Designing a minibinder against Ycf54

The target is Ycf54 from Phaeophyceae.

Target sequence: MKIKKSVTTTYYFILASDKFLLKDEPLEEVLRERVQHYQRVEKSIDFWLVQSPQFYTSDEFSYLRINLPNISECTAIISTEKSFITWLKLRFNNVAVGHFLAPTNEIPNPLGSY

Starting binder sequence: NEDEDDEAGDEGVPGDLVRAKKRMKAIIKATIKAADPKDVEQQDRVDLYKAYRKQFVKQARLGNFIAARSLLAEFIEEVRAAQ

Predicted structure:
């Protein structure tokens, strides 16, 4: 069995309450259209919807938890494409935005959910 | 032909911001002409520039000139960084 080393990279995100992103906004339609475009151009998916994102428990995001303290009621859109996340920030107006390096000891799985 | 381009909506907007709106449109048109329709990054850049201009015009027309100028500064930096 061969074990391959993980490559650390930068992940960008928007984050908001489940209600805001999953019920109040047309997020599913936006993501579906982007998946379809990626399929047409044969590009590998580099964006993900993650409910209850484990990265949010990292100490570096404790300042964000003041406004959204219940991690189990939060959703993130995560991507390695900064431009897409910036576009989402402009589209939704009132979401938390940031980035992190992963995998690291603090964030071993960038797409982890609990 | 969109609401952003309608000059009637610019009443009360400082002239330098109206000129910036027109300059942003010119940059977007040039970016569209250069962009490969199959390149996700290039199309994302077009979409991002359009989003900046839409929010810029919205804030300027609401009288939120500090917010409009901040959006303009961010747009300029995005364009510069892409060169």
């Amino acid at each position: 069995m061969k074990i391959k080393k993980s490559v650390t990279t930068t992940y960008y995100f928007i984050l908001a309450s489940d209600k805001f992103l999953l019920k109040d906004e047309p997020l599913e339609e936006v993501l579906r259209e982007r998946v379809q475009h990626y399929q047409r151009v044969e590009k590998s998916i580099d964006f993900w919807l993650v409910q209850s994102p484990q990265f949010y428990t990292s100490d570096e995001f404790s300042y964000l938890r003041i406004n959204l303290p219940n991690i189990s009621e939060c959703t993130a859109i995560i991507s390695t494409e900064k431009s897409f996340i910036t576009w989402l920030k402009l589209r939704f107006n009132n979401v938390a935005v940031g980035h992190f390096l992963a995998p690291t000891n603090e964030i071993p799985n960038p797409l982890g959910s609990y | 032909n969109e609401d952003e381009d309608d000059e009637a909506g610019d009443e009360g907007v400082p002239g330098d911001l109206v000129r910036a709106k027109k300059r942003m449109k010119a940059i977007i048109k040039a970016t569209i002409k250069a962009a490969d329709p199959k390149d996700v990054e290039q199309q994302d850049r077009v979409d991002l520039y359009k989003a900046y201009r839409k929010q810029f015009v919205k804030q300027a027309r609401l009288g939120n000139f500090i917010a409009a100028r901040s959006l303009l500064a961010e747009f300029i930096e995005e364009v510069r960084a892409a060169q």

Every structure here is computed, and every verdict on binding comes from a prediction of the interface rather than a measurement.

We begin with V40D, in helix 2 of the binder. Relative to the starting design, our first template, it is predicted to weaken the association greatly. Val40 rests against the target's Tyr38 and Lys43, whereas the variant cannot be reliably placed on the target. A charged carboxylate is probably a poor replacement for a nonpolar group beside an aromatic ring.

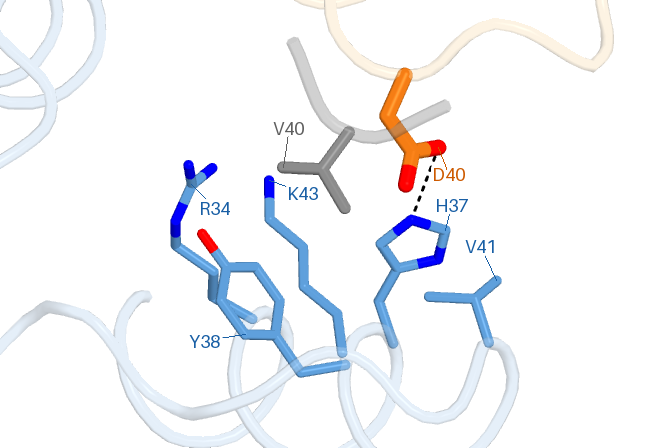
V40D near the target's Tyr38 and Lys43, with the old side chain in gray, the new one in orange and target residues in blue. These views use one predicted model apiece and draw its polar contacts as dashes; only those that persist from model to model count as bonds in the text.

The next step is D47Y, also in helix 2, and its predicted binding outlook is negative. Asp47 only grazes the target's Trp87, and tyrosine does no more. Offering one aromatic ring to another does not guarantee stacking, though the contacts do not explain the loss.

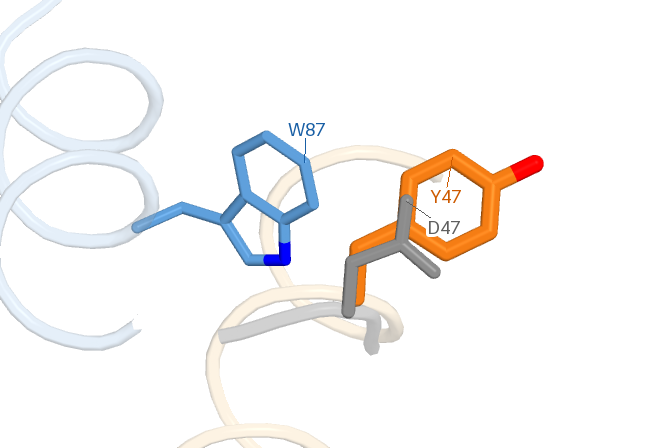
D47Y beside the target's Trp87.

By the model's reckoning, V40Q is a much weaker binder than the template. Glutamine keeps valine's contacts with the target's Tyr38 and Lys43 and adds a hydrogen bond to its His37. A new hydrogen bond, then, need not be a net gain. Taken with V40D, this suggests that the site prefers a compact, nonpolar side chain.

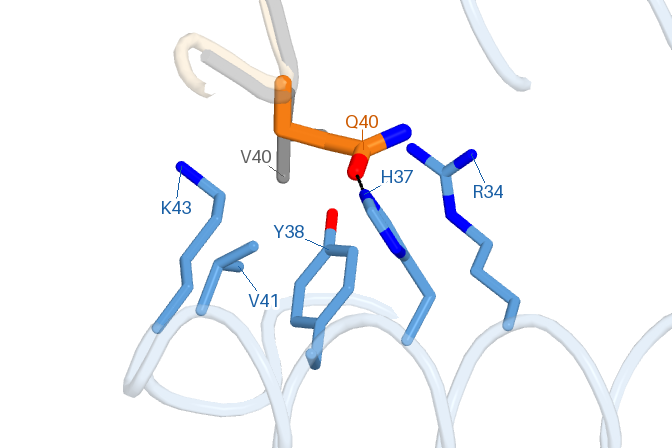
V40Q with the target's His37, Tyr38 and Lys43.

With D44E, in helix 2, the binder is expected to hold the target far less firmly. Asp44 forms a salt bridge with the target's Arg34 while lying close to the like charge of the target's Glu81. Glutamate keeps the charge and adds just one methylene, yet no dependable complex emerges. Reach seems to matter here as well as charge.

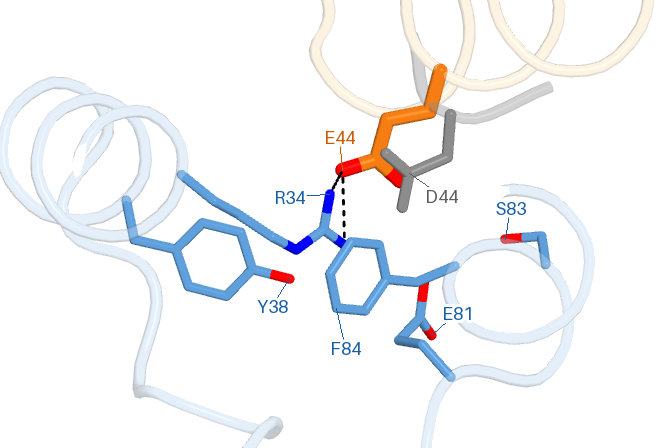
D44E among the target's Arg34, Tyr38 and Glu81.

In the variant combining V40M and D44L, predicted recognition of the target is far poorer, and the binding arrangement becomes uncertain. Methionine is longer and more flexible than the valine that meets the target's Tyr38, and leucine cannot form a salt bridge with the target's Arg34. Either change could be responsible.

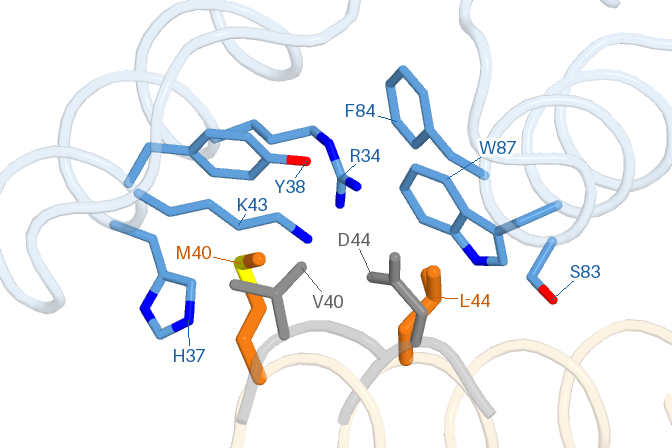
V40M and D44L near the target's Arg34, Tyr38 and Lys43.

Relative to the template, E41K together with A81E is predicted to strengthen the association. Neither original residue has a consistent target contact. Now Lys41, in helix 2, brushes the target's Glu81, while the binder's own Glu81, in helix 3, forms a salt bridge with the target's Lys82. Both put a complementary charge near the target, which may explain the gain, but we cannot divide the credit. This variant becomes the template.

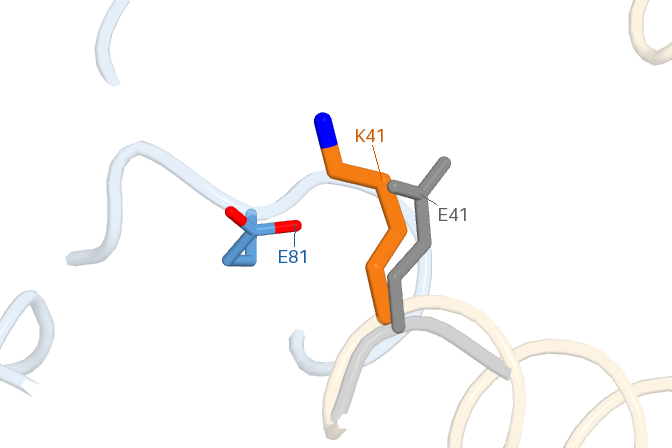
E41K beside the target's Glu81.

For K38L, in a binder loop, the predicted outlook is neutral. Lys38 hardly reaches the target's Val41, whereas leucine settles against it. The nonpolar pairing is chemically sensible but brings no evident benefit, so the template keeps lysine.

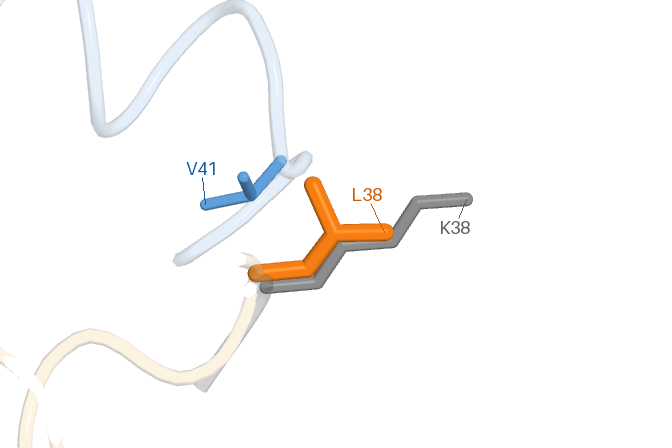
K38L beside the target's Val41.

By the model's reckoning, L62K, in helix 2, is a stronger binder than the template. Neither leucine nor lysine has a lasting contact with the target, so the contacts offer no explanation. Lysine may suit a solvent-facing position better, or alter the overall charge favorably, but these are conjectures. L62K joins the template.

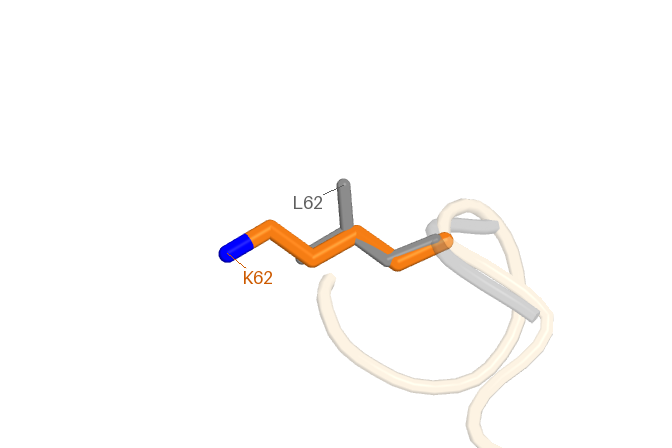
L62K, with no target residue close enough to be drawn.

With L71D, in helix 3, the binder is expected to hold the target much less firmly. Leu71 makes only glancing contact with the target's Leu90, yet with aspartate the model finds no convincing way to dock the binder. Leucine may help support the binder's own helices, a role that a short, charged side chain would fill badly.

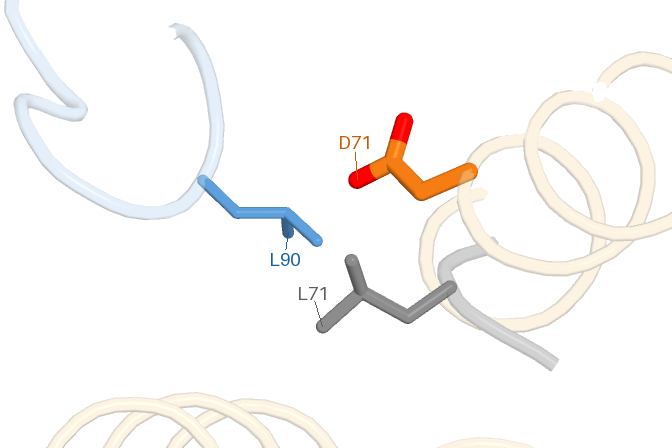
L71D near the target's Leu90.

In the variant carrying K41D and E78K, predicted recognition is far poorer, and the binder's placement is unresolved. In the template, Lys41 lightly touches the target's Glu81, and Glu78, in helix 3, skims the target's Thr86. The two reversals could bring an acid toward the target's Glu81 and a base toward its Lys82. Repulsion is plausible at either site, and this step cannot separate them.

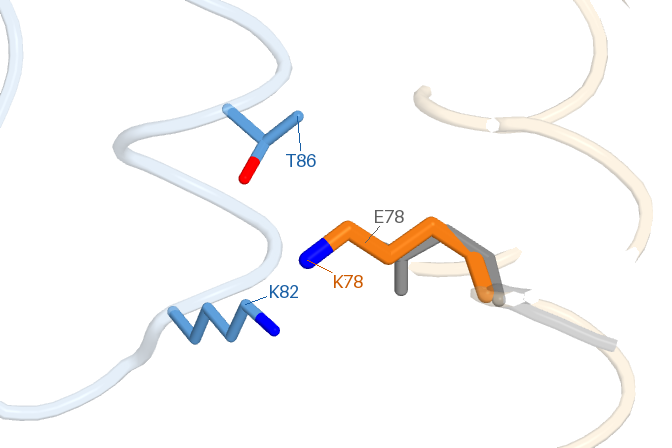
E78K near the target's Lys82 and Thr86, with the variant laid onto the earlier design's pose.

Relative to the template, L48K with Q55Y, both in helix 2, is predicted to weaken the association sharply. Leu48 nestles against the target's Ser83, Thr86 and Trp87, while Gln55 just reaches its Leu90. The variant yields no trustworthy complex. Burying lysine's charge where leucine sat would be costly, although the bulkier Tyr55 may also contribute.

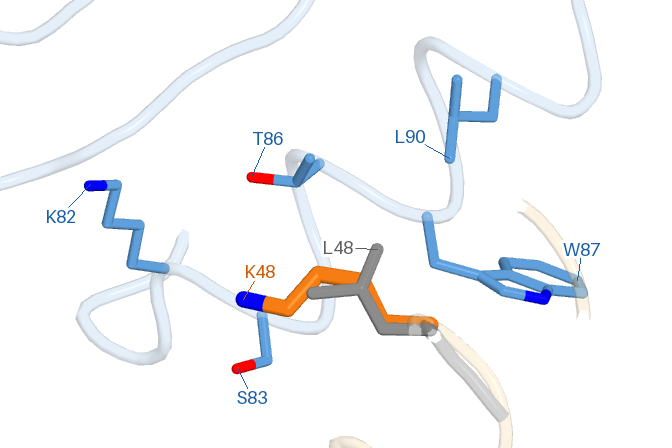
L48K near the target's Ser83, Thr86 and Trp87, with the variant laid onto the earlier design's pose.

For D44K with Y52V, the predicted outlook is strongly negative, and again the binder cannot be placed with assurance. Lysine would face the target's Arg34 with a like charge in place of a salt bridge. Valine, meanwhile, removes the broad ring with which Tyr52, in helix 2, covers the target's Thr86 and Leu90. Both are plausible losses, and neither is tested alone.

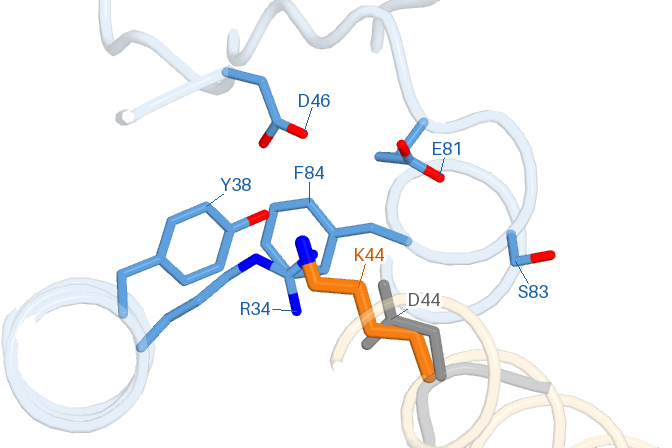
D44K near the target's Arg34 and Glu81, with the variant laid onto the earlier design's pose.

By the model's reckoning, E78D is about as good a binder as the template. The shorter acid gives up a faint contact with the target's Thr86, and a salt bridge appears between the binder's Glu74 and the target's Lys89. Either the changes offset each other or neither matters much. The template keeps Glu78.

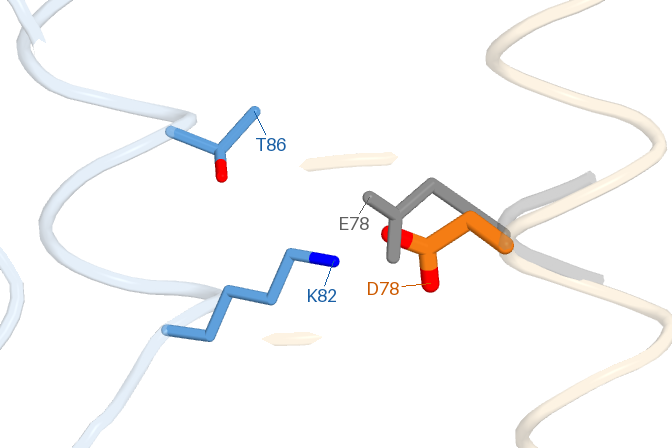
E78D near the target's Lys82 and Thr86.

With K41L and L71V, the binder is expected to hold the target far less firmly. Leu41 lies more closely against the target's Glu81 than lysine does, but offers it no opposite charge. Val71 loses the light contact with the target's Leu90, and valine is also less suited to a helix than leucine. Either substitution could account for the decline.

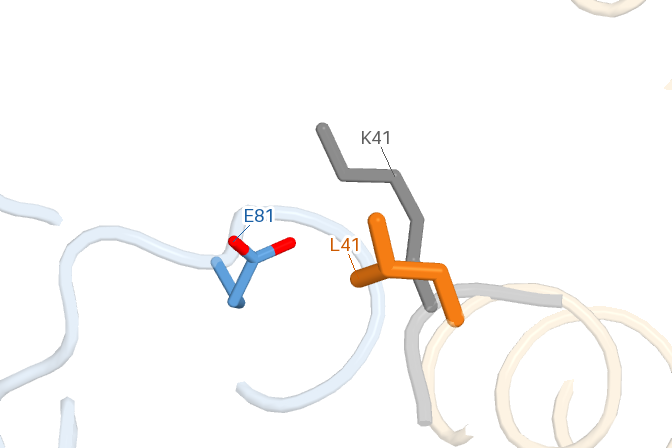
K41L beside the target's Glu81.

In the D44E variant, now made on the current template, predicted recognition is again far poorer. This time there is a complex to inspect. Glu44 forms salt bridges with the target's Arg34 and Lys43, still close to the target's Glu81, and the binder's Glu74 pairs with the target's Lys89. However, the binder's Val40 trades the target's Tyr38 for its Val41, and the binder's Leu48 loses the target's Ser83. The longer acid appears to disturb neighboring packing, at a cost the added salt bridges do not repay.

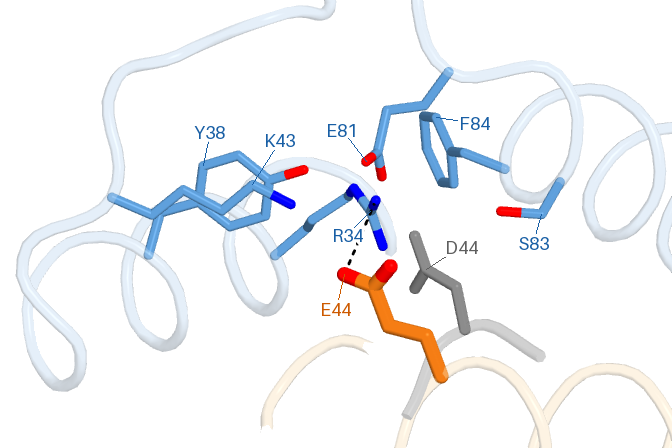
D44E with the target's Arg34, Lys43 and Glu81.

Relative to the template, P37H with V40W is predicted to weaken the association greatly. The binder shifts on the target. Loop residue 37 exchanges a light touch on the target's His37 for one on its Ser83. Trp40 abandons valine's partners, the target's Tyr38 and Lys43, to lie against its Trp87 and hydrogen-bond to the backbone of its Ser83. The binder's Asp44 also moves away from the target's Glu81. Tryptophan may be too large for the original site, though losing proline could also reshape the loop.

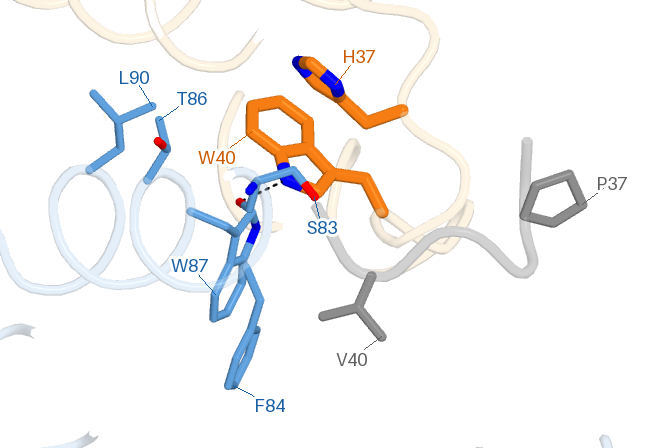
V40W and P37H near the target's Ser83 and Trp87, with the old binder laid onto the new pose.

For Q55R, the predicted outlook is strongly negative. Gln55 sits at the edge of the target's Leu90, while arginine finds no regular partner. The binder's Asp44 is no longer close to the target's Glu81, which in itself ought to ease repulsion. These small contact changes do not explain so large a loss.

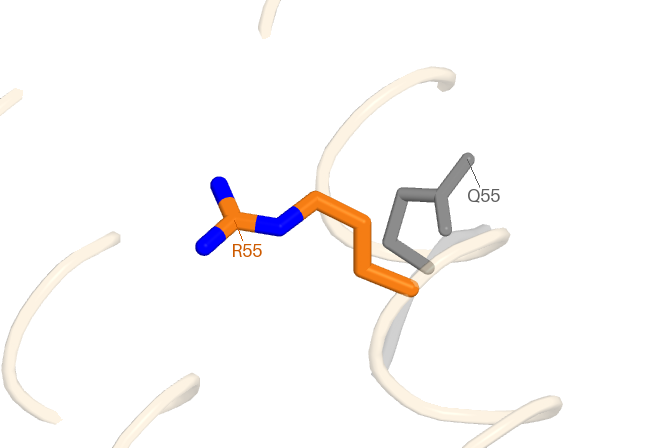
Q55R, with the old binder laid onto the new pose and no target residue close enough to be drawn.

By the model's reckoning, A51M, in helix 2, is a stronger binder than the template. Ala51 contacts only the target's Leu90, whereas methionine extends to its Trp87 and Arg91 as well. The flexible, nonpolar chain probably fills space that alanine leaves empty. The salt bridge from the binder's Glu74 to the target's Lys89 also appears, but it has accompanied neutral and unfavorable steps too, so packing is the likelier explanation. A51M is kept.

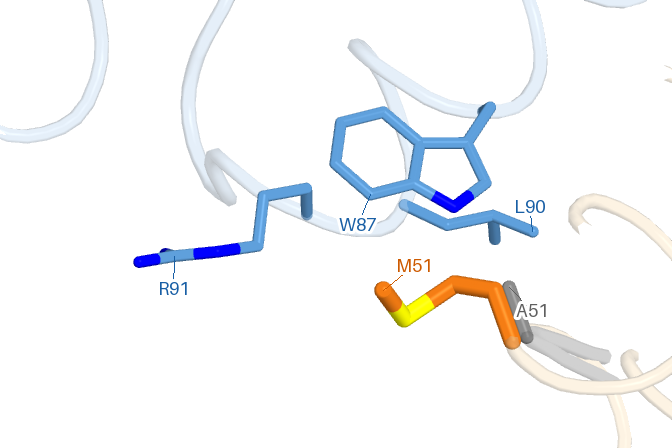
A51M with the target's Trp87, Leu90 and Arg91.

The best design overall carries E41K, A51M, L62K and A81E. It is predicted to bind far better than the starting design, and its interface is modelled with confidence.

Final binder sequence: NEDEDDEAGDEGVPGDLVRAKKRMKAIIKATIKAADPKDVKQQDRVDLYKMYRKQFVKQARKGNFIAARSLLAEFIEEVREAQ

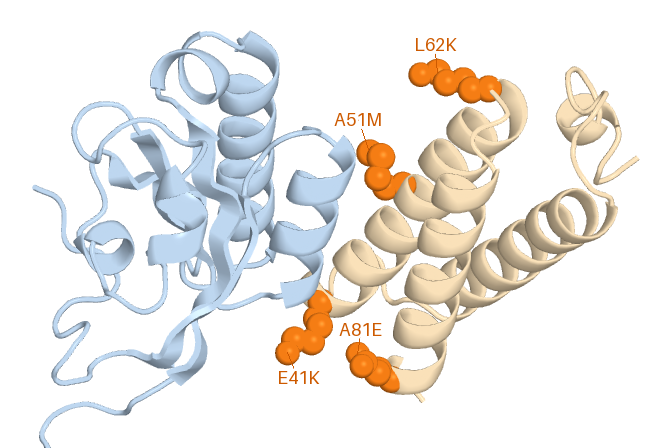
The whole final complex, with the target in pale blue, the binder in pale orange and the side chains that differ from the start as orange spheres.

For this target, the predictions favor an interface carried by the binder's helix 2. They favor a compact, nonpolar valine at position 40 against the target's Tyr38 and Lys43, and the short acid aspartate at 44 opposite the target's Arg34. The binder's Leu48, Met51 and Tyr52 supply nonpolar and aromatic surface to cover the target helix bearing Ser83, Thr86, Trp87, Leu90 and Arg91. Of these three, only Met51 is supported by a single substitution.

Around that center, the final model has the binder's Gln55 hydrogen-bonded to the backbone of the target's Leu90, and the binder's Glu74 paired with the target's Lys89. The predictions also favor keeping Leu71 and Lys62 in the binder, along with Lys41 and Glu81 as a pair, although the latter's salt bridge is not a firm feature of the final interface.

They argue against polar or charged residues at binder position 40, a longer acid at 44, tyrosine at 47, arginine at 55 and aspartate at 71. Less certainly, since the substitutions come in pairs, they disfavor bulk at 40, loss of the acid at 44 and charge at 48. Above all, they disfavor adding polar contacts at the expense of the existing fit.